Engineer: The target is a DUF3060 domain-containing protein from Actinomadura.

Target sequence: MPDGPSSDAASKAEAGKPAAKPKSQPKSQPKDKSRPVAKDGTNVHACLDARCEVEVRNGQEIQLDGRYGVEEIEVELNGGQATLFVRGNGSTAIASMATTQPGPATAINGVRISAYQVDHDRIILNISHA

Starting minibinder: NSKLFDVKIVGDGPAPLHMLQINDDDDDEFYYYIYRPNSKGKLELVRKKRISKEDIEEVIKYMQEEFAEQ

Here is the predicted structure of the unmutated complex.
Amino acid sequence: MPDGPSSDAASKAEAGKPAAKPKSQPKSQPKDKSRPVAKDGTNVHACLDARCEVEVRNGQEIQLDGRYGVEEIEVELNGGQATLFVRGNGSTAIASMATTQPGPATAINGVRISAYQVDHDRIILNISHA
Amino acid sequence: NSKLFDVKIVGDGPAPLHMLQINDDDDDEFYYYIYRPNSKGKLELVRKKRISKEDIEEVIKYMQEEFAEQ
Repeated sequence: MPDGPSSDAASKAEAGKPAAKPKSQPKSQPKDKSRPVAKDGTNVHACLDARCEVEVRNGQEIQLDGRYGVEEIEVELNGGQATLFVRGNGSTAIASMATTQPGPATAINGVRISAYQVDHDRIILNISHA
Repeated sequence: NSKLFDVKIVGDGPAPLHMLQINDDDDDEFYYYIYRPNSKGKLELVRKKRISKEDIEEVIKYMQEEFAEQ
């Protein structure tokens, strides 16, 4: 049975009061400063529409549905740099860039791809389209 | 012809970026681009070179391992 484990971080809220209570500023944000966490975890299926943030490993392939002409992104890591193999419709673009700090990205048919290394063989890919 | 990628570099960075574009429909149209940061940290194109089909594998290997300036 596919039953996702529920997250237990619900804050204690006394429901039932109208908006008459003063708005306390909620400061109970998760502590994610020690290591960046991808919004979509390792679920690379989230990238099908070219809008995702996923953690991937060296050599992993990410499938897109091709709506912008990009069908696949493959990632290869080497020593603080990533090489992105971007494929679609008989074309390939290969970009190699440093992943040790956020900053540059390549945009292929408007699909913006950036990579930031979070571990020896793991990166977070951020994919978007304007 | 067919579906060439529209390729752009977005954002700034302190390190070079290398790009190779391959189009299977145009067997002889392989272009290699090197971008380097200028004094303001903006990546700008400093080299564009046509690559023969027989050199592609070696160029890819170079891009994957480490960029040495010539």

Analyst: All structures and outcomes here are computed predictions, with no experimental confirmation.

Engineer: Can I order D12N, I22K and E65D together without losing predicted binding?

Analyst: Yes, binding is expected to hold steady. In the binder's second strand, Lys22 keeps isoleucine's backbone pairing with target Thr92 and adds packing against it. Binder positions 12, in a loop, and 65, in the helix, only graze the target before and after. The starting design remains the incumbent.

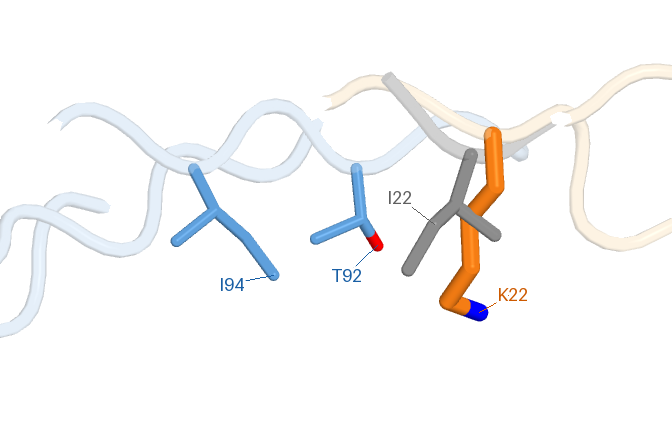
I22K beside target Thr92 and Ile94, with the old side chain gray, the new one orange and target residues blue. Only one of the repeated predictions is pictured each time, with dashes for its possible hydrogen bonds; the text goes by what most predictions agree on, which may be fewer bonds.

Engineer: Tell me what F5P does to affinity for the target.

Analyst: It lowers predicted affinity. The binder's loop residue Phe5 lies against target Val86, Arg87, Gly88, Ser91, Thr92, Ala93 and Ile108. Proline removes the aromatic ring and constrains the backbone, but this candidate has no reliable modelled pose, so the cause is uncertain.

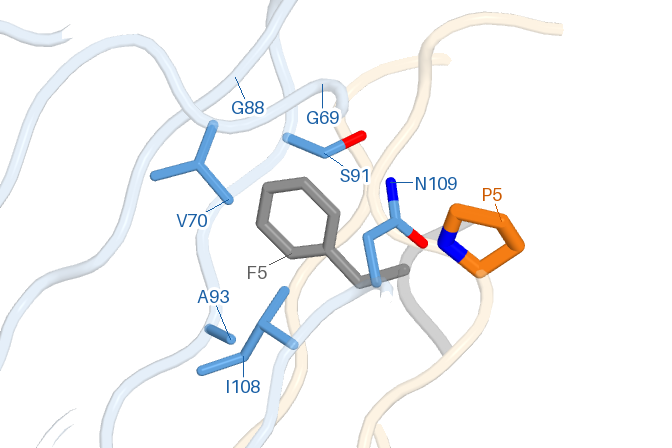
F5P with target Gly88, Ser91, Ala93 and Ile108.

Engineer: Is F5N an upgrade?

Analyst: No, a predicted downgrade. The ring's broad packing gives way to a backbone hydrogen bond with target Asn109, and binder Lys3 shifts its bond from target Ser91 to Asn109. A small polar amide probably cannot cover this partly nonpolar patch.

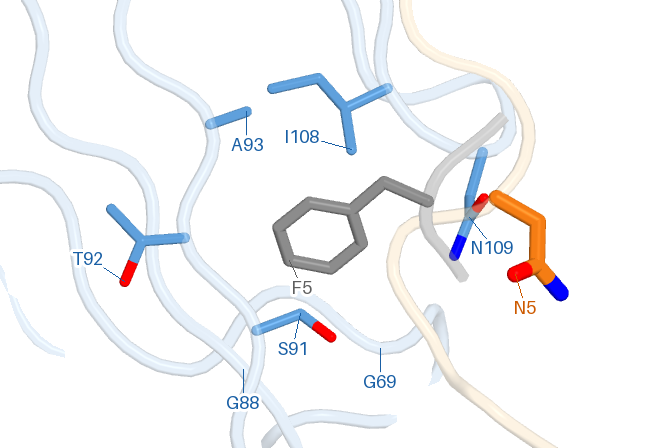
F5N with target Ser91, Ala93, Ile108 and Asn109.

Engineer: Can I order L4P, L17R and L20K without worrying about the binding prediction?

Analyst: No, predicted binding drops sharply. In the incumbent's second strand, Leu17 rests on target Met97 and Leu20 on target Ile94, while its loop residue Leu4 makes little contact. Putting charges against those hydrophobic side chains may be costly, but the candidate cannot be placed confidently, and no single edit can be blamed.

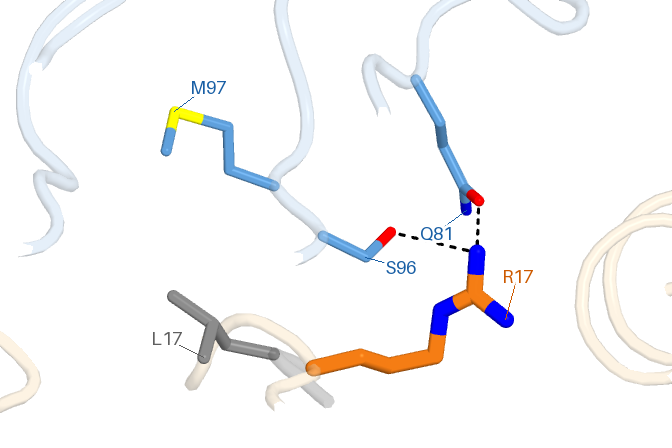
L17R with target Gln81, Ser96 and Met97.

Engineer: What does F5S do to affinity?

Analyst: It is predicted to lower it. Like asparagine, serine trades the ring's packing for a backbone hydrogen bond to target Asn109. Every replacement tried here does worse, which suggests that the large hydrophobic ring matters.

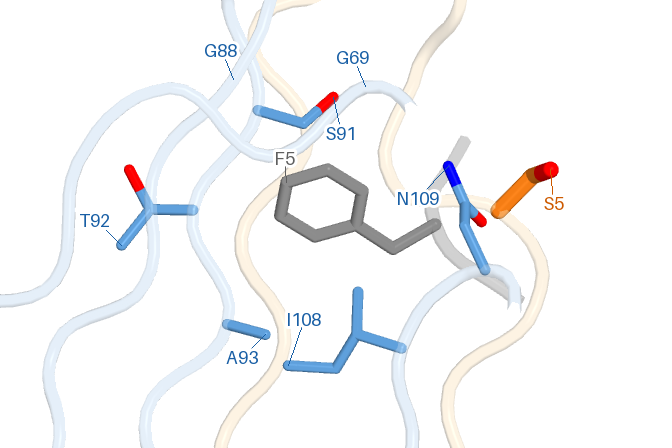
F5S with target Ser91, Ala93, Ile108 and Asn109.

Engineer: Is I9A an upgrade?

Analyst: Yes, a predicted upgrade. Ile9, in the binder's first strand, only brushes target Ala105 and Thr106, and alanine brushes just Ala105. New backbone hydrogen bonds appear elsewhere, from binder Asp12 to target Gly103 and binder Ala68 to target Gln81. The smaller side chain may let the binder settle differently, though the local contacts don't explain the gain. I9A joins the incumbent.

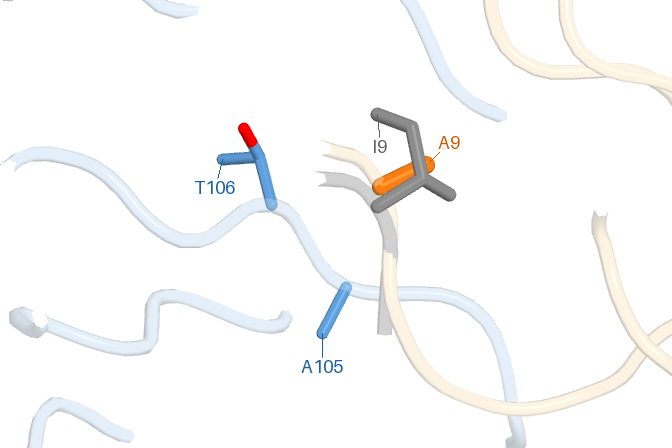
I9A with target Ala105 and Thr106.

Engineer: Can I add M19T, L20T and D24R and expect to keep binding?

Analyst: No, computed binding falls a long way. Binder position 19 loses its packing on target Ala95, and the binder's loop position 24 loses its hold on target Gly90. Binder Thr20 keeps the backbone bond to target Ile94 but loses leucine's packing. Shorter, more polar side chains probably suit that hydrophobic stretch poorly, though the edits' effects can't be separated.

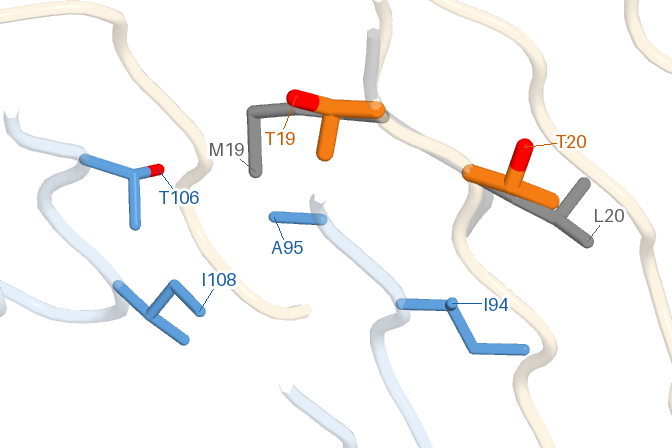
L20T and M19T with target Ile94, Ala95, Thr106 and Ile108.

Engineer: Tell me what K8S does to affinity.

Analyst: It leaves predicted affinity about the same. Serine gives up lysine's packing against target Ala107 but keeps the backbone hydrogen bonds to target Thr106 and Ala107. This first-strand position seems to work mainly through its backbone. The incumbent keeps Lys8.

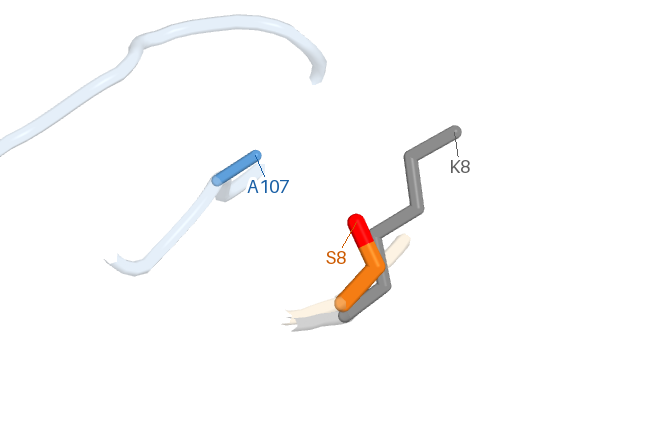
K8S with target Ala107.

Engineer: Is D12L an upgrade?

Analyst: No, more of a sidegrade in the predictions. Aspartate and leucine make the same backbone bond from this loop to target Gly103, so the charge appears to matter little. The incumbent keeps Asp12.

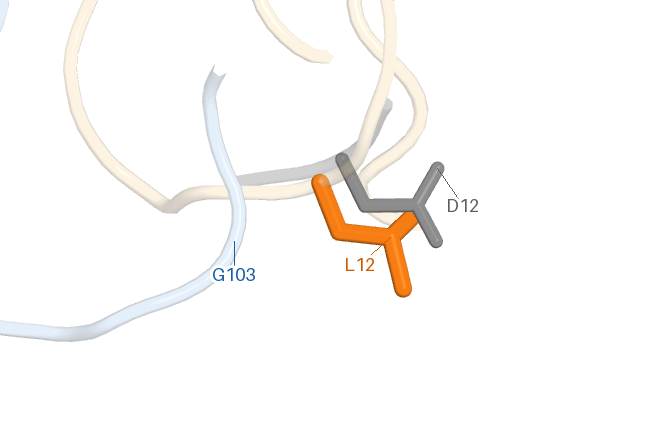
D12L with target Gly103.

Engineer: Can I order L20E without losing predicted binding?

Analyst: No, binding is expected to drop steeply. Binder Leu20 both packs against target Ile94 and pairs with its backbone. Glutamate does neither, only skimming target Thr92 and Ala93, and binder Met63 loses its backbone bonds to target Gln81 and Ser96. A carboxylate is costly to bury, which may explain why the strand pairing breaks here.

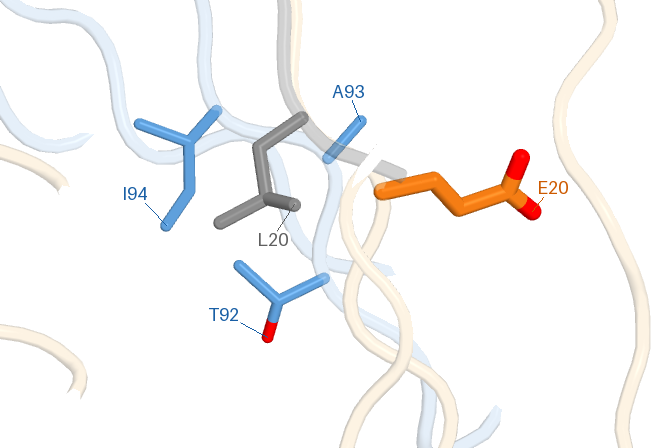
L20E with target Thr92, Ala93 and Ile94.

Engineer: What does L20G do to affinity?

Analyst: It lowers modelled affinity, though less than glutamate does. Glycine preserves the backbone bond to target Ile94 but has no side chain to pack there, and binder Leu43 and Met63 also lose contacts. Removing the hydrophobic side chain seems to hurt, and replacing it with a charge to hurt more.

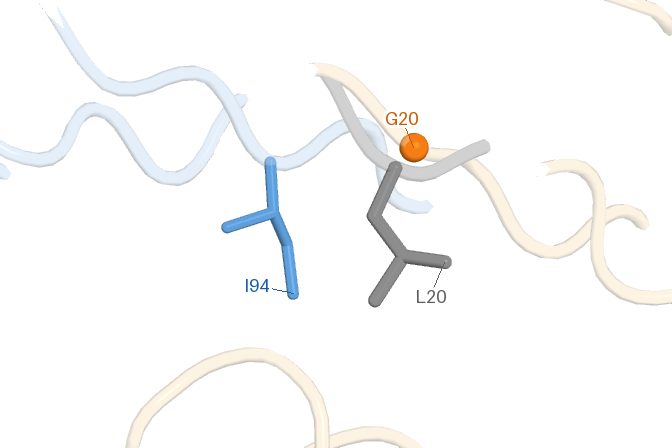
L20G with target Ile94.

Engineer: Is I22T an upgrade?

Analyst: No, a predicted sidegrade. The incumbent's Ile22 packs against target Thr92 and pairs with its backbone. Threonine retains only the pairing, which appears to be enough beside this polar residue. The edit isn't carried forward.

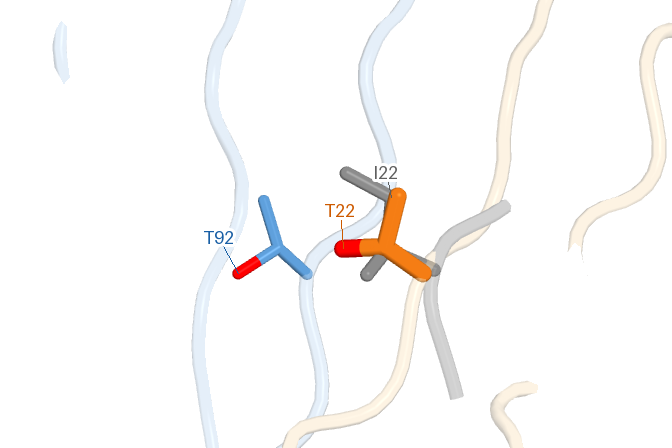
I22T with target Thr92, the old binder laid onto the new pose.

Engineer: Can I order L43M and expect binding to hold?

Analyst: No, predicted binding drops. Leu43, in the binder's fourth strand, sits against target Pro104, which methionine hardly touches. Both side chains are hydrophobic, so leucine's branched shape may simply fit the proline ring better.

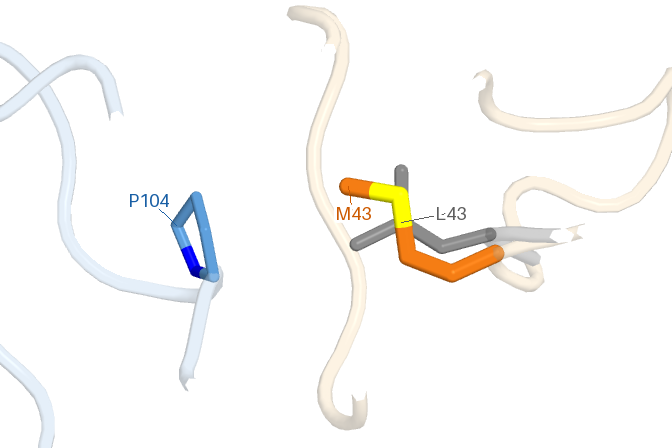
L43M with target Pro104.

Engineer: Tell me what G13S does to affinity.

Analyst: It raises predicted affinity. The binder's loop residue Gly13 has no consistent target contact, whereas serine packs against target Pro104. Binder Val7 also gains packing on target Ile108, and binder Pro14 on target Ala98. The added packing plausibly outweighs losing the backbone bonds that came with I9A. The incumbent now carries I9A and G13S.

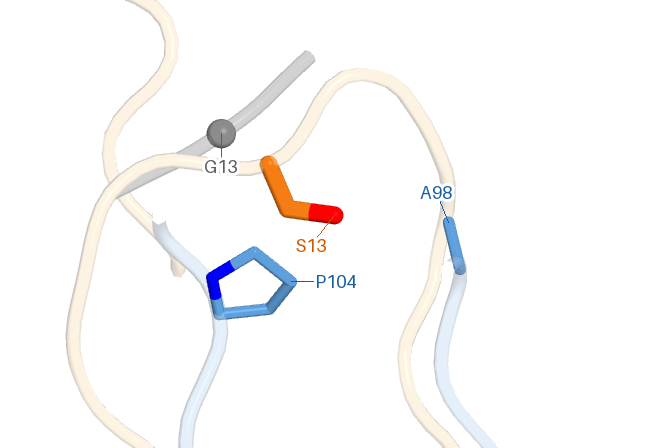
G13S with target Ala98 and Pro104.

Engineer: Is F67I an upgrade?

Analyst: No, it is modelled as a sidegrade. Phe67, in the binder's helix, has packing and a backbone hydrogen bond with target Gln81, while isoleucine makes no lasting contact in this candidate. Those interactions seem dispensable, and the incumbent is unchanged.

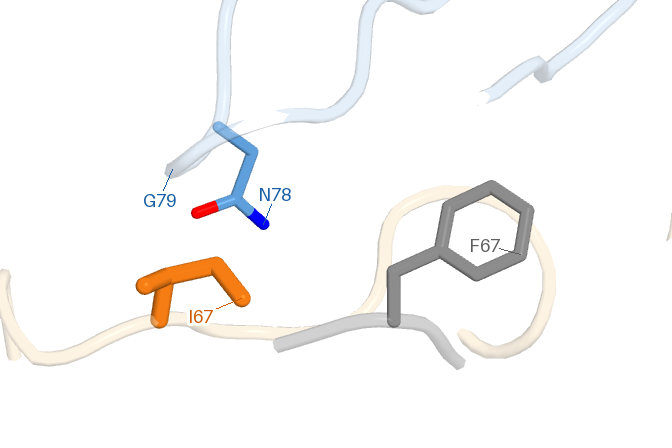
F67I with target Asn78 and Gly79, the old binder laid onto the new pose.

Engineer: Can I order F67Y without a predicted loss of binding?

Analyst: Yes, computed binding holds steady. Tyrosine keeps an aromatic side chain against target Gln81 but loses the backbone bond, and binder Gln64 loses a hydrogen bond to target Glu76. The added hydroxyl brings no evident benefit, so the incumbent stands.

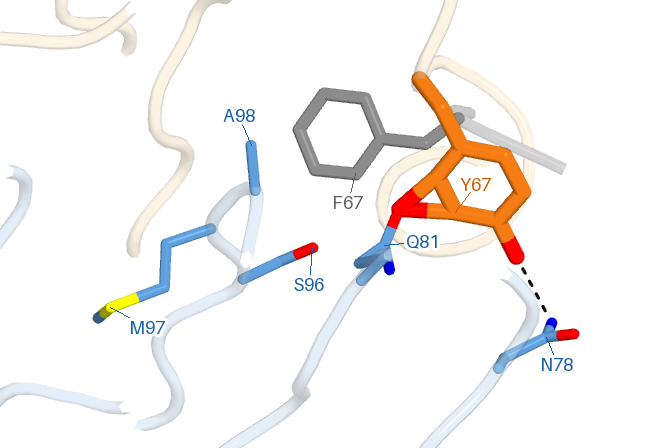
F67Y with target Asn78, Gln81, Ser96, Met97 and Ala98.

Engineer: What does G11N do to affinity?

Analyst: It lowers predicted affinity greatly. Binder Gly11 only grazes target Gly103, and asparagine finds no stable contact, so the direct contacts explain little. Nearby, binder Pro14 comes off target Ala98 and Gln101, and binder Lys8 loses packing on target Ala107, although binder Phe5 and Val10 gain contacts. Glycine may allow a loop shape or a close fit that asparagine disturbs.

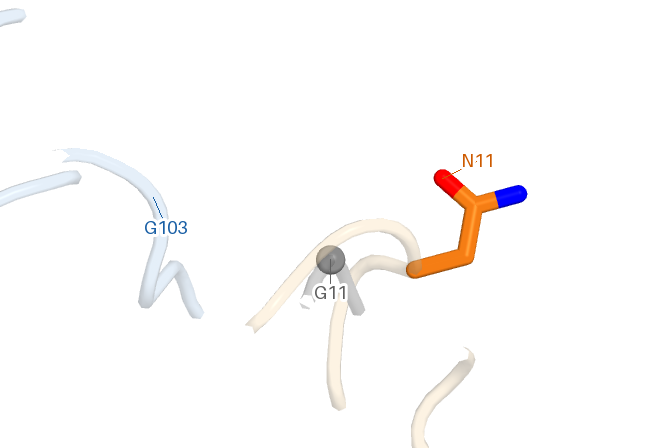
G11N with target Gly103.

Engineer: Is the combination of M19I, D24E and F67I an upgrade?

Analyst: Yes, a predicted upgrade, and all three edits join the incumbent. Binder Ile19 packs on target Ala95 as methionine does, and binder Glu24 keeps aspartate's backbone bond and packing with target Gly90. Binder Ile67 loses the backbone bond to target Gln81 but spreads its packing from Gln81 to target Ser96, Met97 and Ala98. Binder Gln64 also gains a hydrogen bond to target Thr83. The helix may be better seated, but F67I alone is a sidegrade, so the credit belongs to the set.

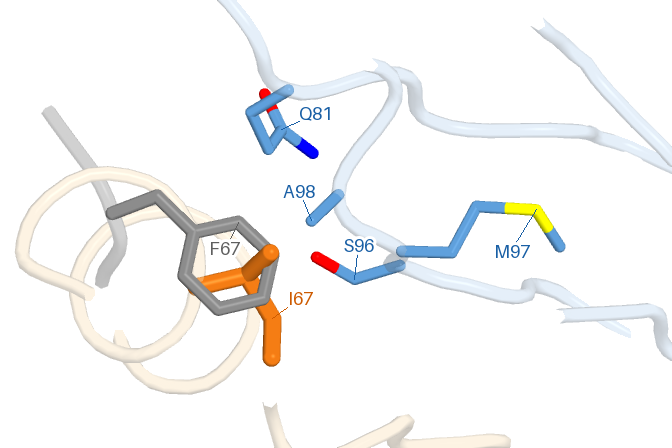
F67I with target Gln81, Ser96, Met97 and Ala98.

Engineer: Which design comes out best overall?

Analyst: The one carrying I9A, G13S, M19I, D24E and F67I. It is predicted to bind far better than the starting design, and its interface is modelled with confidence.

Final sequence: NSKLFDVKAVGDSPAPLHILQINEDDDDEFYYYIYRPNSKGKLELVRKKRISKEDIEEVIKYMQEEIAEQ

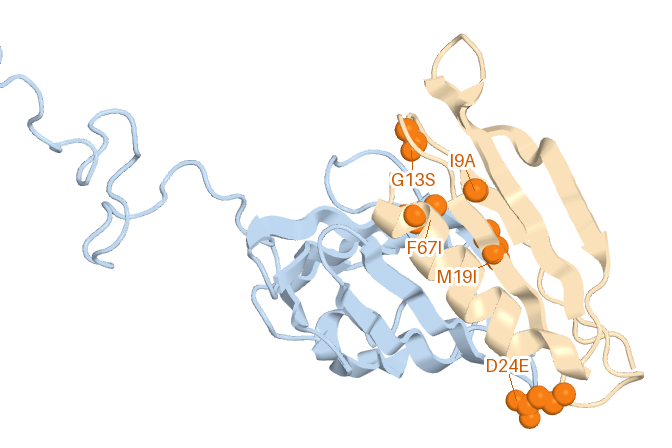
The whole final complex, with the target pale blue, the binder pale orange and the side chains that differ from the start as orange spheres.

Engineer: What does this target want from a binder?

Analyst: The predictions favor backbone pairing along the target's strands, reinforced by hydrophobic packing. Binder positions 6, 8 and 10 pair with target Asn109, Ala107 and Ala105, and binder positions 18, 20, 22 and 24 with target Ser96, Ile94, Thr92 and Gly90. Binder positions 8, 12 and 22 tolerate quite different side chains, with their backbone bonds intact.

The clearest side-chain preferences in the binder are an aromatic Phe5 over target Ala93 and Ile108, a hydrophobic Leu20 against target Ile94, and a branched Leu43 against target Pro104. Small residues are favored in and just before the loop following the binder's first strand: Ala9, Gly11 and Ser13. The best design also keeps nonpolar side chains at positions 17, 19, 60, 63 and 67, facing the target's stretch from Ile94 to Ala98, though its Ile19, Glu24 and Ile67 are supported only as a group.

The predictions argue against proline or small polar residues at binder position 5, charge or lost bulk at 20, methionine at 43 and asparagine at 11, even though the glycine there scarcely meets the target.